Designing a minibinder for an AB hydrolase-1 domain-containing protein

A phenylalanine on a loop between two helices marked one edge of the binding site on this target, an AB hydrolase-1 domain-containing protein from Desulfosarcina. Beside it lay helices rich in leucine and isoleucine, bordered by more polar loops. All structures and binding effects here were computed rather than measured, and they may be mistaken.

Target sequence: MQNEGSVRDLKMIYILPGMGANANMYSGPWREITDAKFIDWPKYNGERTISEVAESVIRHYAIMRSDSVAGSSLGGIVSLDIADKLGIRNVYLFGSAVSKSEINPLLRLLSPLSEITPIKFLQAIAGKFENEILTMFSSTETEFIRTMCHALSNWQGYEGDQSIIKRIHGEKDKILSFFGVCKKIKNGGHLIGMTHAIDCIEIISQYSPITI

Starting binder sequence: GRRRRALIRLLRRLLARLRRAIARLRDYQRRARRGETDDEQERNDLLDDVYTTMFFYLVVAAAISGADQ

This is the structural model for those sequences.
Amino acid sequence: MQNEGSVRDLKMIYILPGMGANANMYSGPWREITDAKFIDWPKYNGERTISEVAESVIRHYAIMRSDSVAGSSLGGIVSLDIADKLGIRNVYLFGSAVSKSEINPLLRLLSPLSEITPIKFLQAIAGKFENEILTMFSSTETEFIRTMCHALSNWQGYEGDQSIIKRIHGEKDKILSFFGVCKKIKNGGHLIGMTHAIDCIEIISQYSPITI
Amino acid sequence: GRRRRALIRLLRRLLARLRRAIARLRDYQRRARRGETDDEQERNDLLDDVYTTMFFYLVVAAAISGADQ
């Protein structure tokens, strides 16, 4: 094994959630994978940039160079930053972005600063419904959501080795439209990790063995 | 100002759409619990509509907060 400095001898795939979500967005078939770890965002502690969140995640979960990382949406963007910091060579993106230009159409709508109140209002509405994704959104730290919206406006994109990136993207994703070369999920929206888990897992298995 | 008012009108439209999307999802969930449907594509479309509308609501809310400078 190549992982010399840890009690872990096995390489892990750390899979990050989206903004407003947690590890529970990855359910069902995902949980059959024994070398995957689905993470929660660490408790918000004032992080203001993608880089600072990446550092927090690395420290909290002791992610190592020998591991792989993956993520949905914000989690994919943070995964790219983690990979750049640690020299990780295998990254999976689910409905996410690599470059600033991929999110530019949305940046015209973003102000440089956001306030808490509208987010809390939407979380309160979402919290009145019995639905897993809405419950996750309503229970996500409000300040984390606000700050990450600002961090994305200042994100410079990933400029490292493009060959480490395996992109999986919903054909009908209206939040992050991407028409370049990737593995497309037919009829998939933005939340393909939740709605098309089997398809995502099948694609991942084509790039590396996974243990079921 | 005029920009802020336009954004507030957009936010109100997004909220109304979000409420309708959530209602449709709840209706699907009720029908699914009663065994009346198991349409995976309908479930995926309803969930995507809720999430997408919620995301754009947050984006517009952030823009209003900045425009209020």
């Amino acid at each position: 094994m190549q992982n010399e400095g840890s009690v872990r001898d096995l390489k892990m795939i750390y899979i990050l959630p989206g903004m407003g979500a947690n590890a529970n967005m990855y359910s069902g078939p995902w949980r059959e994978i024994t070398d995957a770890k689905f993470i929660d965002w660490p408790k918000y502690n004032g992080e203001r940039t993608i880089s600072e969140v990446a550092e927090s995640v690395i420290r909290h979960y002791a992610i190592m160079r020998s591991d792989s990382v993956a993520g949905s949406s914000l989690g994919g963007i943070v995964s790219l930053d983690i990979a750049d910091k640690l020299g990780i060579r295998n990254v999976y993106l689910f409905g996410s972005a690599v470059s600033k230009s991929e999110i530019n159409p949305l940046l015209r709508l973003l102000s440089p600063l956001s306030e808490i109140t509208p987010i809390k209002f939407l979380q309160a509405i979402a919290g009145k419904f019995e639905n897993e994704i809405l419950t996750m959104f309503s229970s996500t730290e409000t300040e984390f959501i606000r700050t990450m919206c600002h961090a994305l406006s200042n994100w410079q994109g990933y400029e490292g080795d493009q060959s480490i990136i395996k992109r999986i993207h919903g054909e009908k994703d209206k939040i992050l439209s991407f028409f370049g070369v990737c593995k497309k999920i037919k009829n998939g929206g933005h939340l393909i990790g939740m709605t098309h888990a089997i398809d995502c897992i099948e694609i991942i298995s084509q790039y590396s063995p996974i243990t079921i | 100002g005029r920009r802020r008012r336009a954004l507030i009108r957009l936010l109100r439209r997004l909220l109304a759409r979000l409420r309708r999307a959530i209602a449709r999802l709840r209706d699907y969930q009720r029908r699914a619990r009663r065994g009346e449907t198991d349409d995976e594509q309908e479930r995926n479309d309803l969930l995507d509509d809720v999430y997408t509308t919620m995301f754009f609501y947050l984006v517009v809310a952030a823009a209003i907060s900045g425009a209020d400078q």

The binder had 69 residues and two helices. Its first helix met that phenylalanine, the target's F129, through I22 and R26. The second supplied most of the interface, including Y51 against the target's I133, I175, H190 and L191. Each variant was made from the working design, meaning the best so far, and compared with it. Every substitution refers to the binder.

1. M54E was predicted to bind about as well as the starting design. The methionine, in the second helix, had packed against the target's L122, L134 and F137, and the glutamate kept only L134. Elsewhere, the binder's A62 picked up the target's L113. A charge beside hydrophobic residues is usually costly, so the contacts did not readily explain this tolerance. The substitution was not kept.

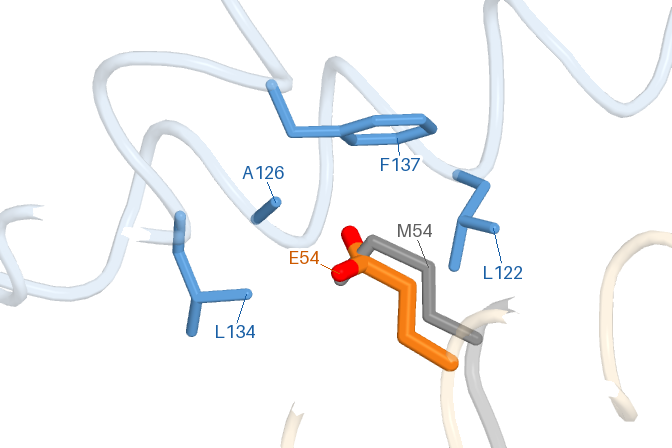
M54E beside the target's L122, A126, L134 and F137, with the old side chain gray, the new one orange and target residues blue. Dashes in these pictures mark polar contacts in a single prediction; only those that persist from model to model count as bonds in the text.

2. F55Y made the modelled interaction weaker, and the variant was dropped. The phenylalanine, also in the second helix, had rested against the target's L106 and I175. With tyrosine, the binder could not be placed reliably. The added hydroxyl may have lacked room or a hydrogen-bond partner in these nonpolar surroundings, although no dependable structure was available to check that.

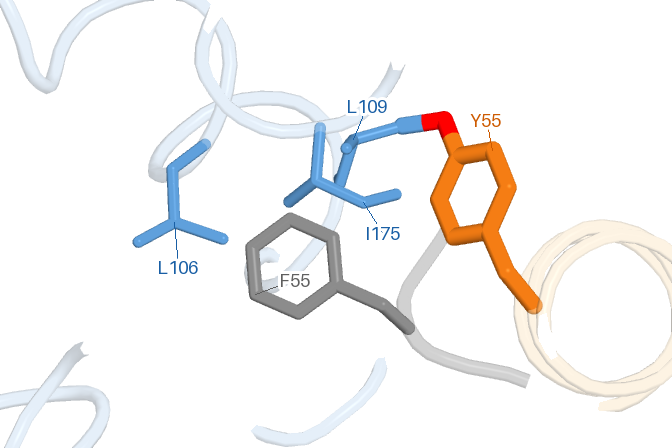
F55Y with the target's L106, L109 and I175.

3. L15V left predicted binding essentially unchanged. This first-helix leucine had only grazed the target's I125, and the shorter valine made no lasting contact, while the binder's A62 again met the target's L113. There was apparently little to lose by shortening the side chain in this pose. The working design retained leucine.

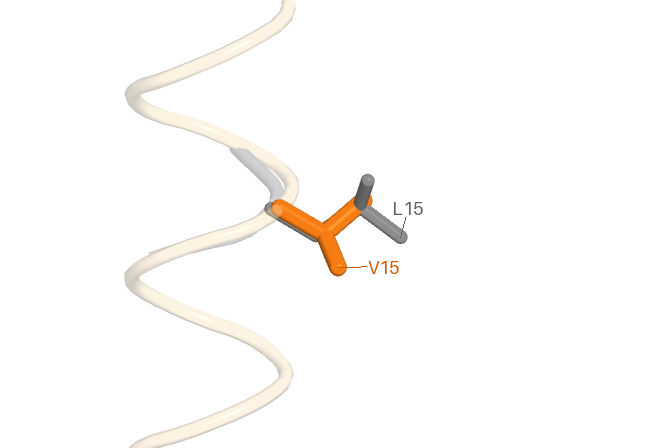
L15V, with the old binder laid onto the new pose and no target residue close enough to draw.

4. With M54L, the modelled interaction stayed about level. Leucine held on to the target's L134 and F137 but lost methionine's contact with L122, and the binder's A62 gained the target's T117. Since glutamate had also been tolerated, binding seemed to depend little on the exact side chain here, despite its hydrophobic neighbors. Methionine stayed.

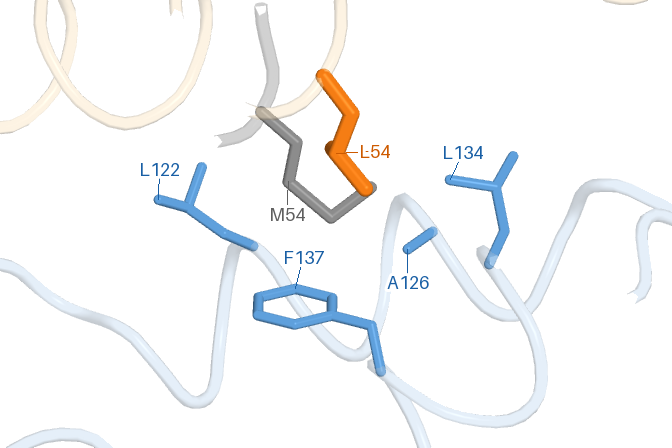
M54L among the target's L122, A126, L134 and F137.

5. R43A was predicted to bind neither better nor worse. The arginine, early in the second helix, had brushed the target's T195, whereas alanine had no stable partner. Removing both the charge and most of the side chain at no evident cost suggested that arginine contributed little to the interface. The change was not adopted.

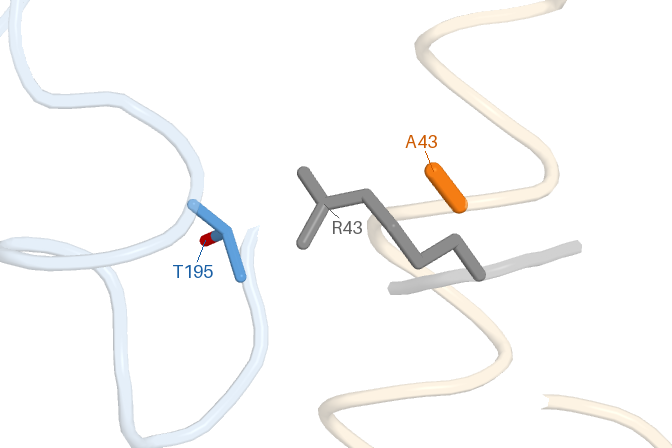
R43A near the target's T195.

6. T52V made no appreciable difference to predicted binding. The second-helix threonine had lightly touched the target's K174 and I175, and valine, similar in shape but lacking the hydroxyl, grazed only K174. The pose shifted, bringing the binder's L18 and R19 onto the target's F129 and its R26 against E130. These extra contacts brought no net benefit, and threonine remained.

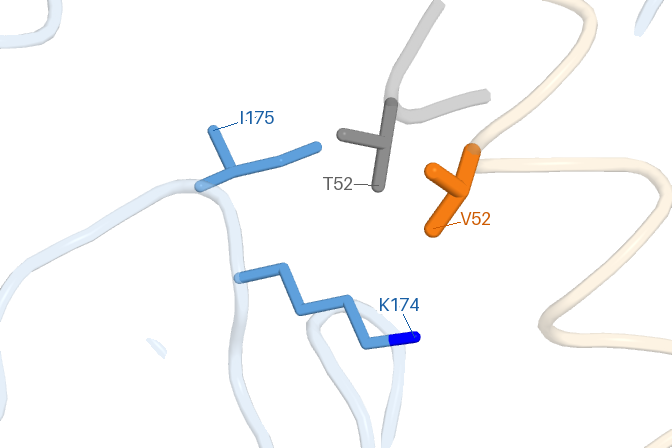
T52V next to the target's K174 and I175.

7. A63G gave much the same modelled interaction as the working design. Removing the methyl group, late in the second helix, ended a marginal contact with the target's L109. Glycine tends to destabilize helices, but neither that tendency nor the lost contact produced a clear penalty. The substitution was set aside.

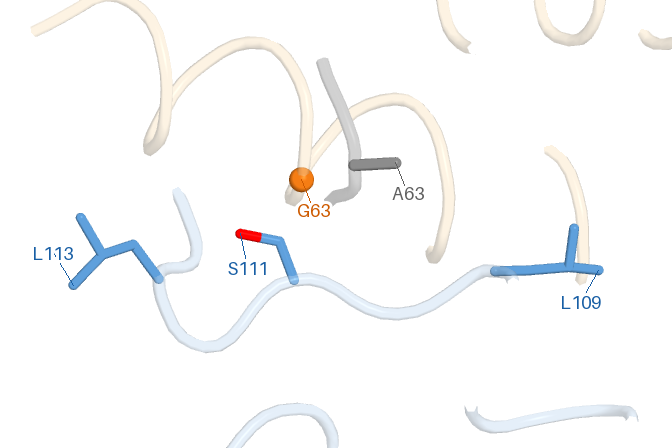
A63G with the target's L109, S111 and L113.

8. For I64A, predicted binding again held steady. Neither isoleucine nor alanine at this second-helix position touched the target consistently, which probably explained the tolerance. The binder nevertheless moved, placing its L18 on the target's F129 and its A62 against P112 and L113. The starting sequence remained the working design.

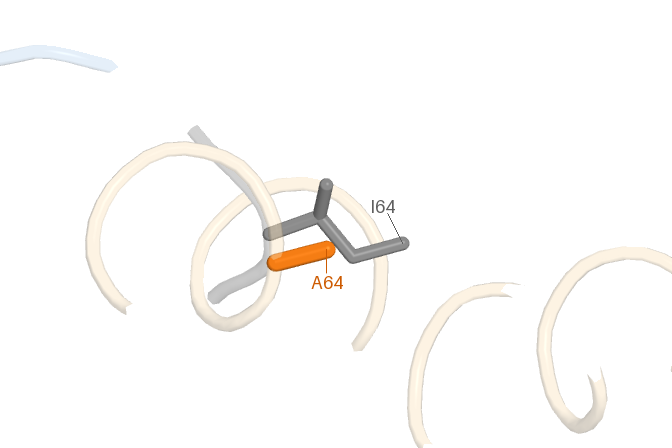
I64A, with the old binder overlaid on the new pose and no target residue within drawing range.

9. A62M was predicted to bind far better and became the working design. Alanine, near the end of the second helix, had only skimmed the target's L110, L113 and S114. Methionine packed against S111, L113, S114 and T117, so its long, flexible side chain plausibly filled space that a methyl group had left empty. The pose also shifted: the binder's L18 and R19 gained the target's F129 and I22 gained N131, while F55 lost L106 and V59 lost L109. Similar F129 contacts had appeared with T52V to no advantage, pointing to methionine's own packing as the likelier source of the gain.

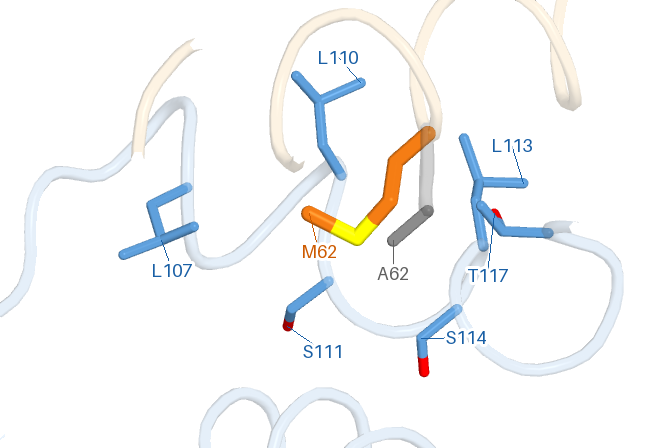
A62M amid the target's L107, L110, S111, L113, S114 and T117.

10. Q69M, made on the design carrying M62, weakened the modelled interaction sharply. Glutamine, the binder's last residue, lay beyond the second helix against the target's I116, and methionine met P112 instead. The binder's F55 and V59 recovered the target's L106 and L109, but L18 left F129, I22 left N131, and the salt bridge from R26 to the target's E130 broke. The terminal glutamine may have helped seat the binder in a way methionine could not, so it was retained.

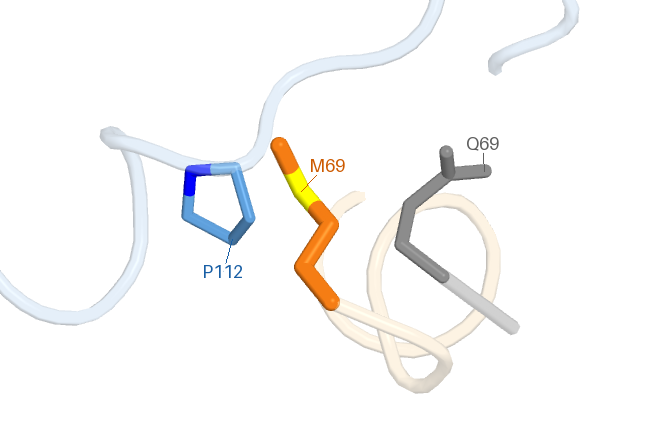
Q69M near the target's P112, with the old binder laid onto the new pose.

11. R19L was predicted to bind about as well as the working design. The first-helix arginine had lain against the target's F129, while leucine only brushed I125. In a shifted pose, the binder's L15, L25 and R26 met the target's F121, N131 and F129, respectively, perhaps compensating. The same L18, I22 and salt-bridge contacts vanished as with Q69M, suggesting that their loss alone had not explained that variant's decline. Arginine stayed.

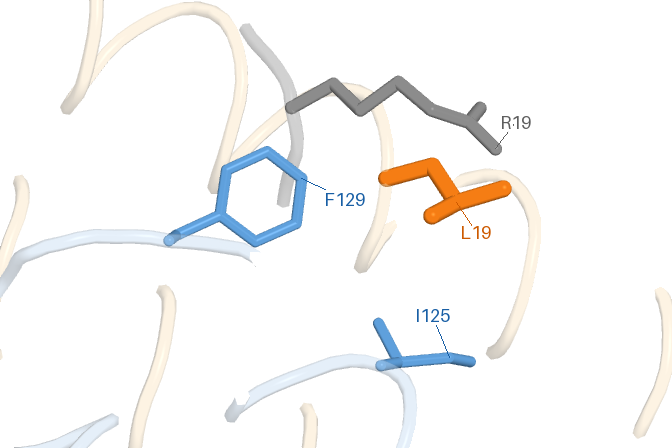
R19L beside the target's I125 and F129.

12. After I22Y, the modelled interaction was no stronger or weaker to speak of. Isoleucine had packed from the first helix against the target's F129 and N131, and the larger tyrosine met I125 and F129. The binder repositioned, with L47, F56 and Y57 gaining the target's L191, L106 and F121, respectively. Meanwhile, L18 and R19 came off F129 and R26 lost its salt bridge. The ring seemed to trade one arrangement for a comparable one, and it was not carried forward.

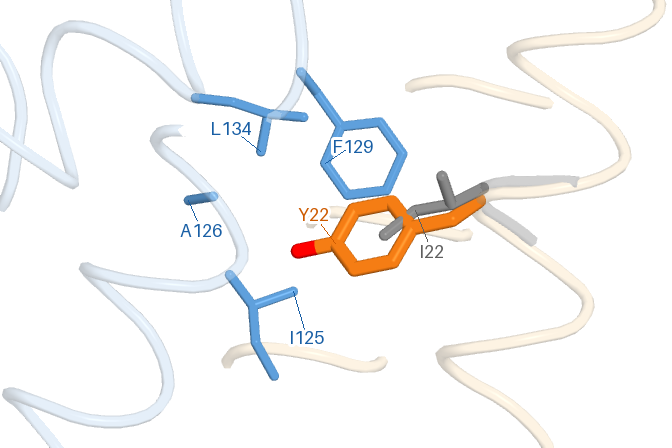
I22Y with the target's I125, A126, F129 and L134.

13. Q41L was predicted to bind far worse. Glutamine, near the start of the second helix, had packed against the target's N187 and hydrogen-bonded to its backbone. The leucine variant yielded no trustworthy pose. Leucine's side chain cannot form that bond, so the likely cause was loss of a polar anchor on this target loop. The working design kept glutamine.

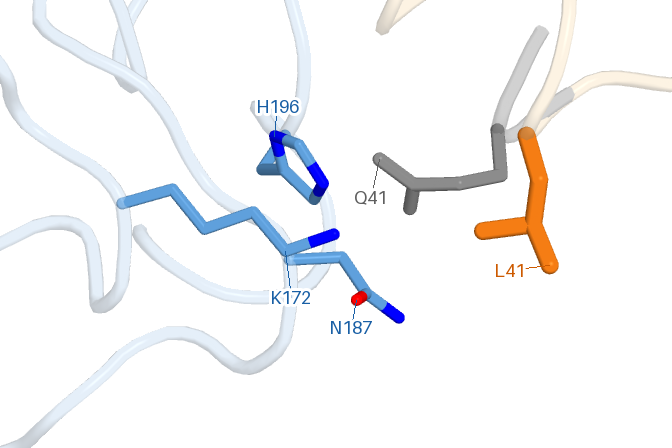
Q41L near the target's K172, N187 and H196.

14. V50I strengthened the modelled interaction and joined A62M in the working design. Valine, in the middle of the second helix, had made only glancing contact with the target's N131 and L134. Isoleucine packed against N131 and I133, and the binder's L15 and M62 gained the target's F129 and L110, respectively. The extra carbon probably closed a small gap while preserving valine's branched, nonpolar character.

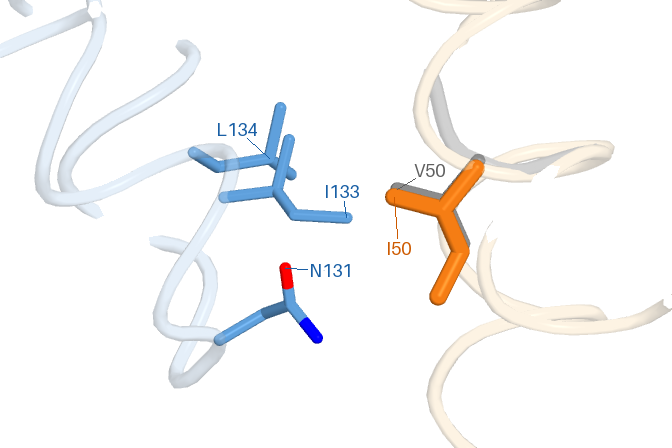
V50I beside the target's N131, I133 and L134.

15. D48E left predicted binding roughly where it was. The second-helix aspartate had packed against the target's G189 and hydrogen-bonded to the backbone of H190. The longer glutamate packed against G189, H190 and L191 and bonded to the backbone of each, while the binder's N44 lost the target's H196. That loss, or the cost of ordering a more flexible side chain, may have offset the added bonds. Aspartate was kept.

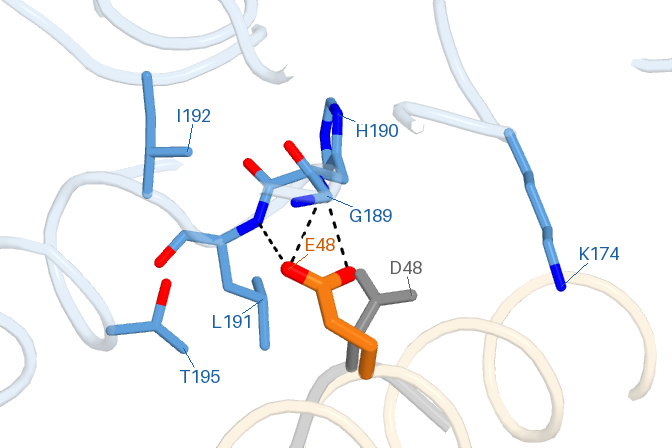
D48E with the target's K174, G189, H190, L191, I192 and T195.

The best design overall carried V50I/A62M. It was predicted to bind far better than the starting design, and its interface was modelled with confidence.

Final binder sequence: GRRRRALIRLLRRLLARLRRAIARLRDYQRRARRGETDDEQERNDLLDDIYTTMFFYLVVAMAISGADQ

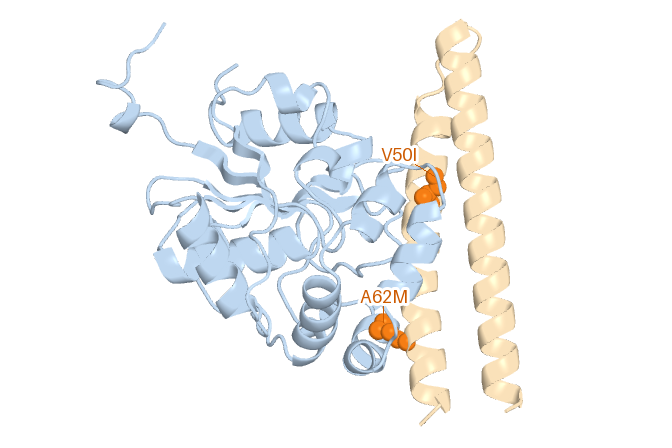
The whole final complex, with the target pale blue, the binder pale orange and the side chains that differ from the start shown as orange spheres.

For this target, the predictions favored fuller nonpolar side chains at particular loosely packed positions on the binder's second helix. Position 62 was best served by methionine reaching the target's L110, S111, L113, S114 and T117, and position 50 by isoleucine against N131 and I133. Between them, the binder's F55 lay against the target's N104, L107 and I175. The binder's Y51 also sat centrally but was never varied, while position 54 tolerated leucine and even glutamate.

At the edges, the predictions favored glutamine at 41 by the target's N187, glutamine at 69 by I116, and either acidic residue at 48 facing the backbone around H190. The first helix covered the target's F129 and accepted the changes tried there by and large without consequence. The substitutions to avoid were tyrosine at 55, leucine at 41 and methionine at 69. Extra hydrophobicity improved predicted binding only where it appeared to fill a gap, and new contacts alone did not ensure a gain.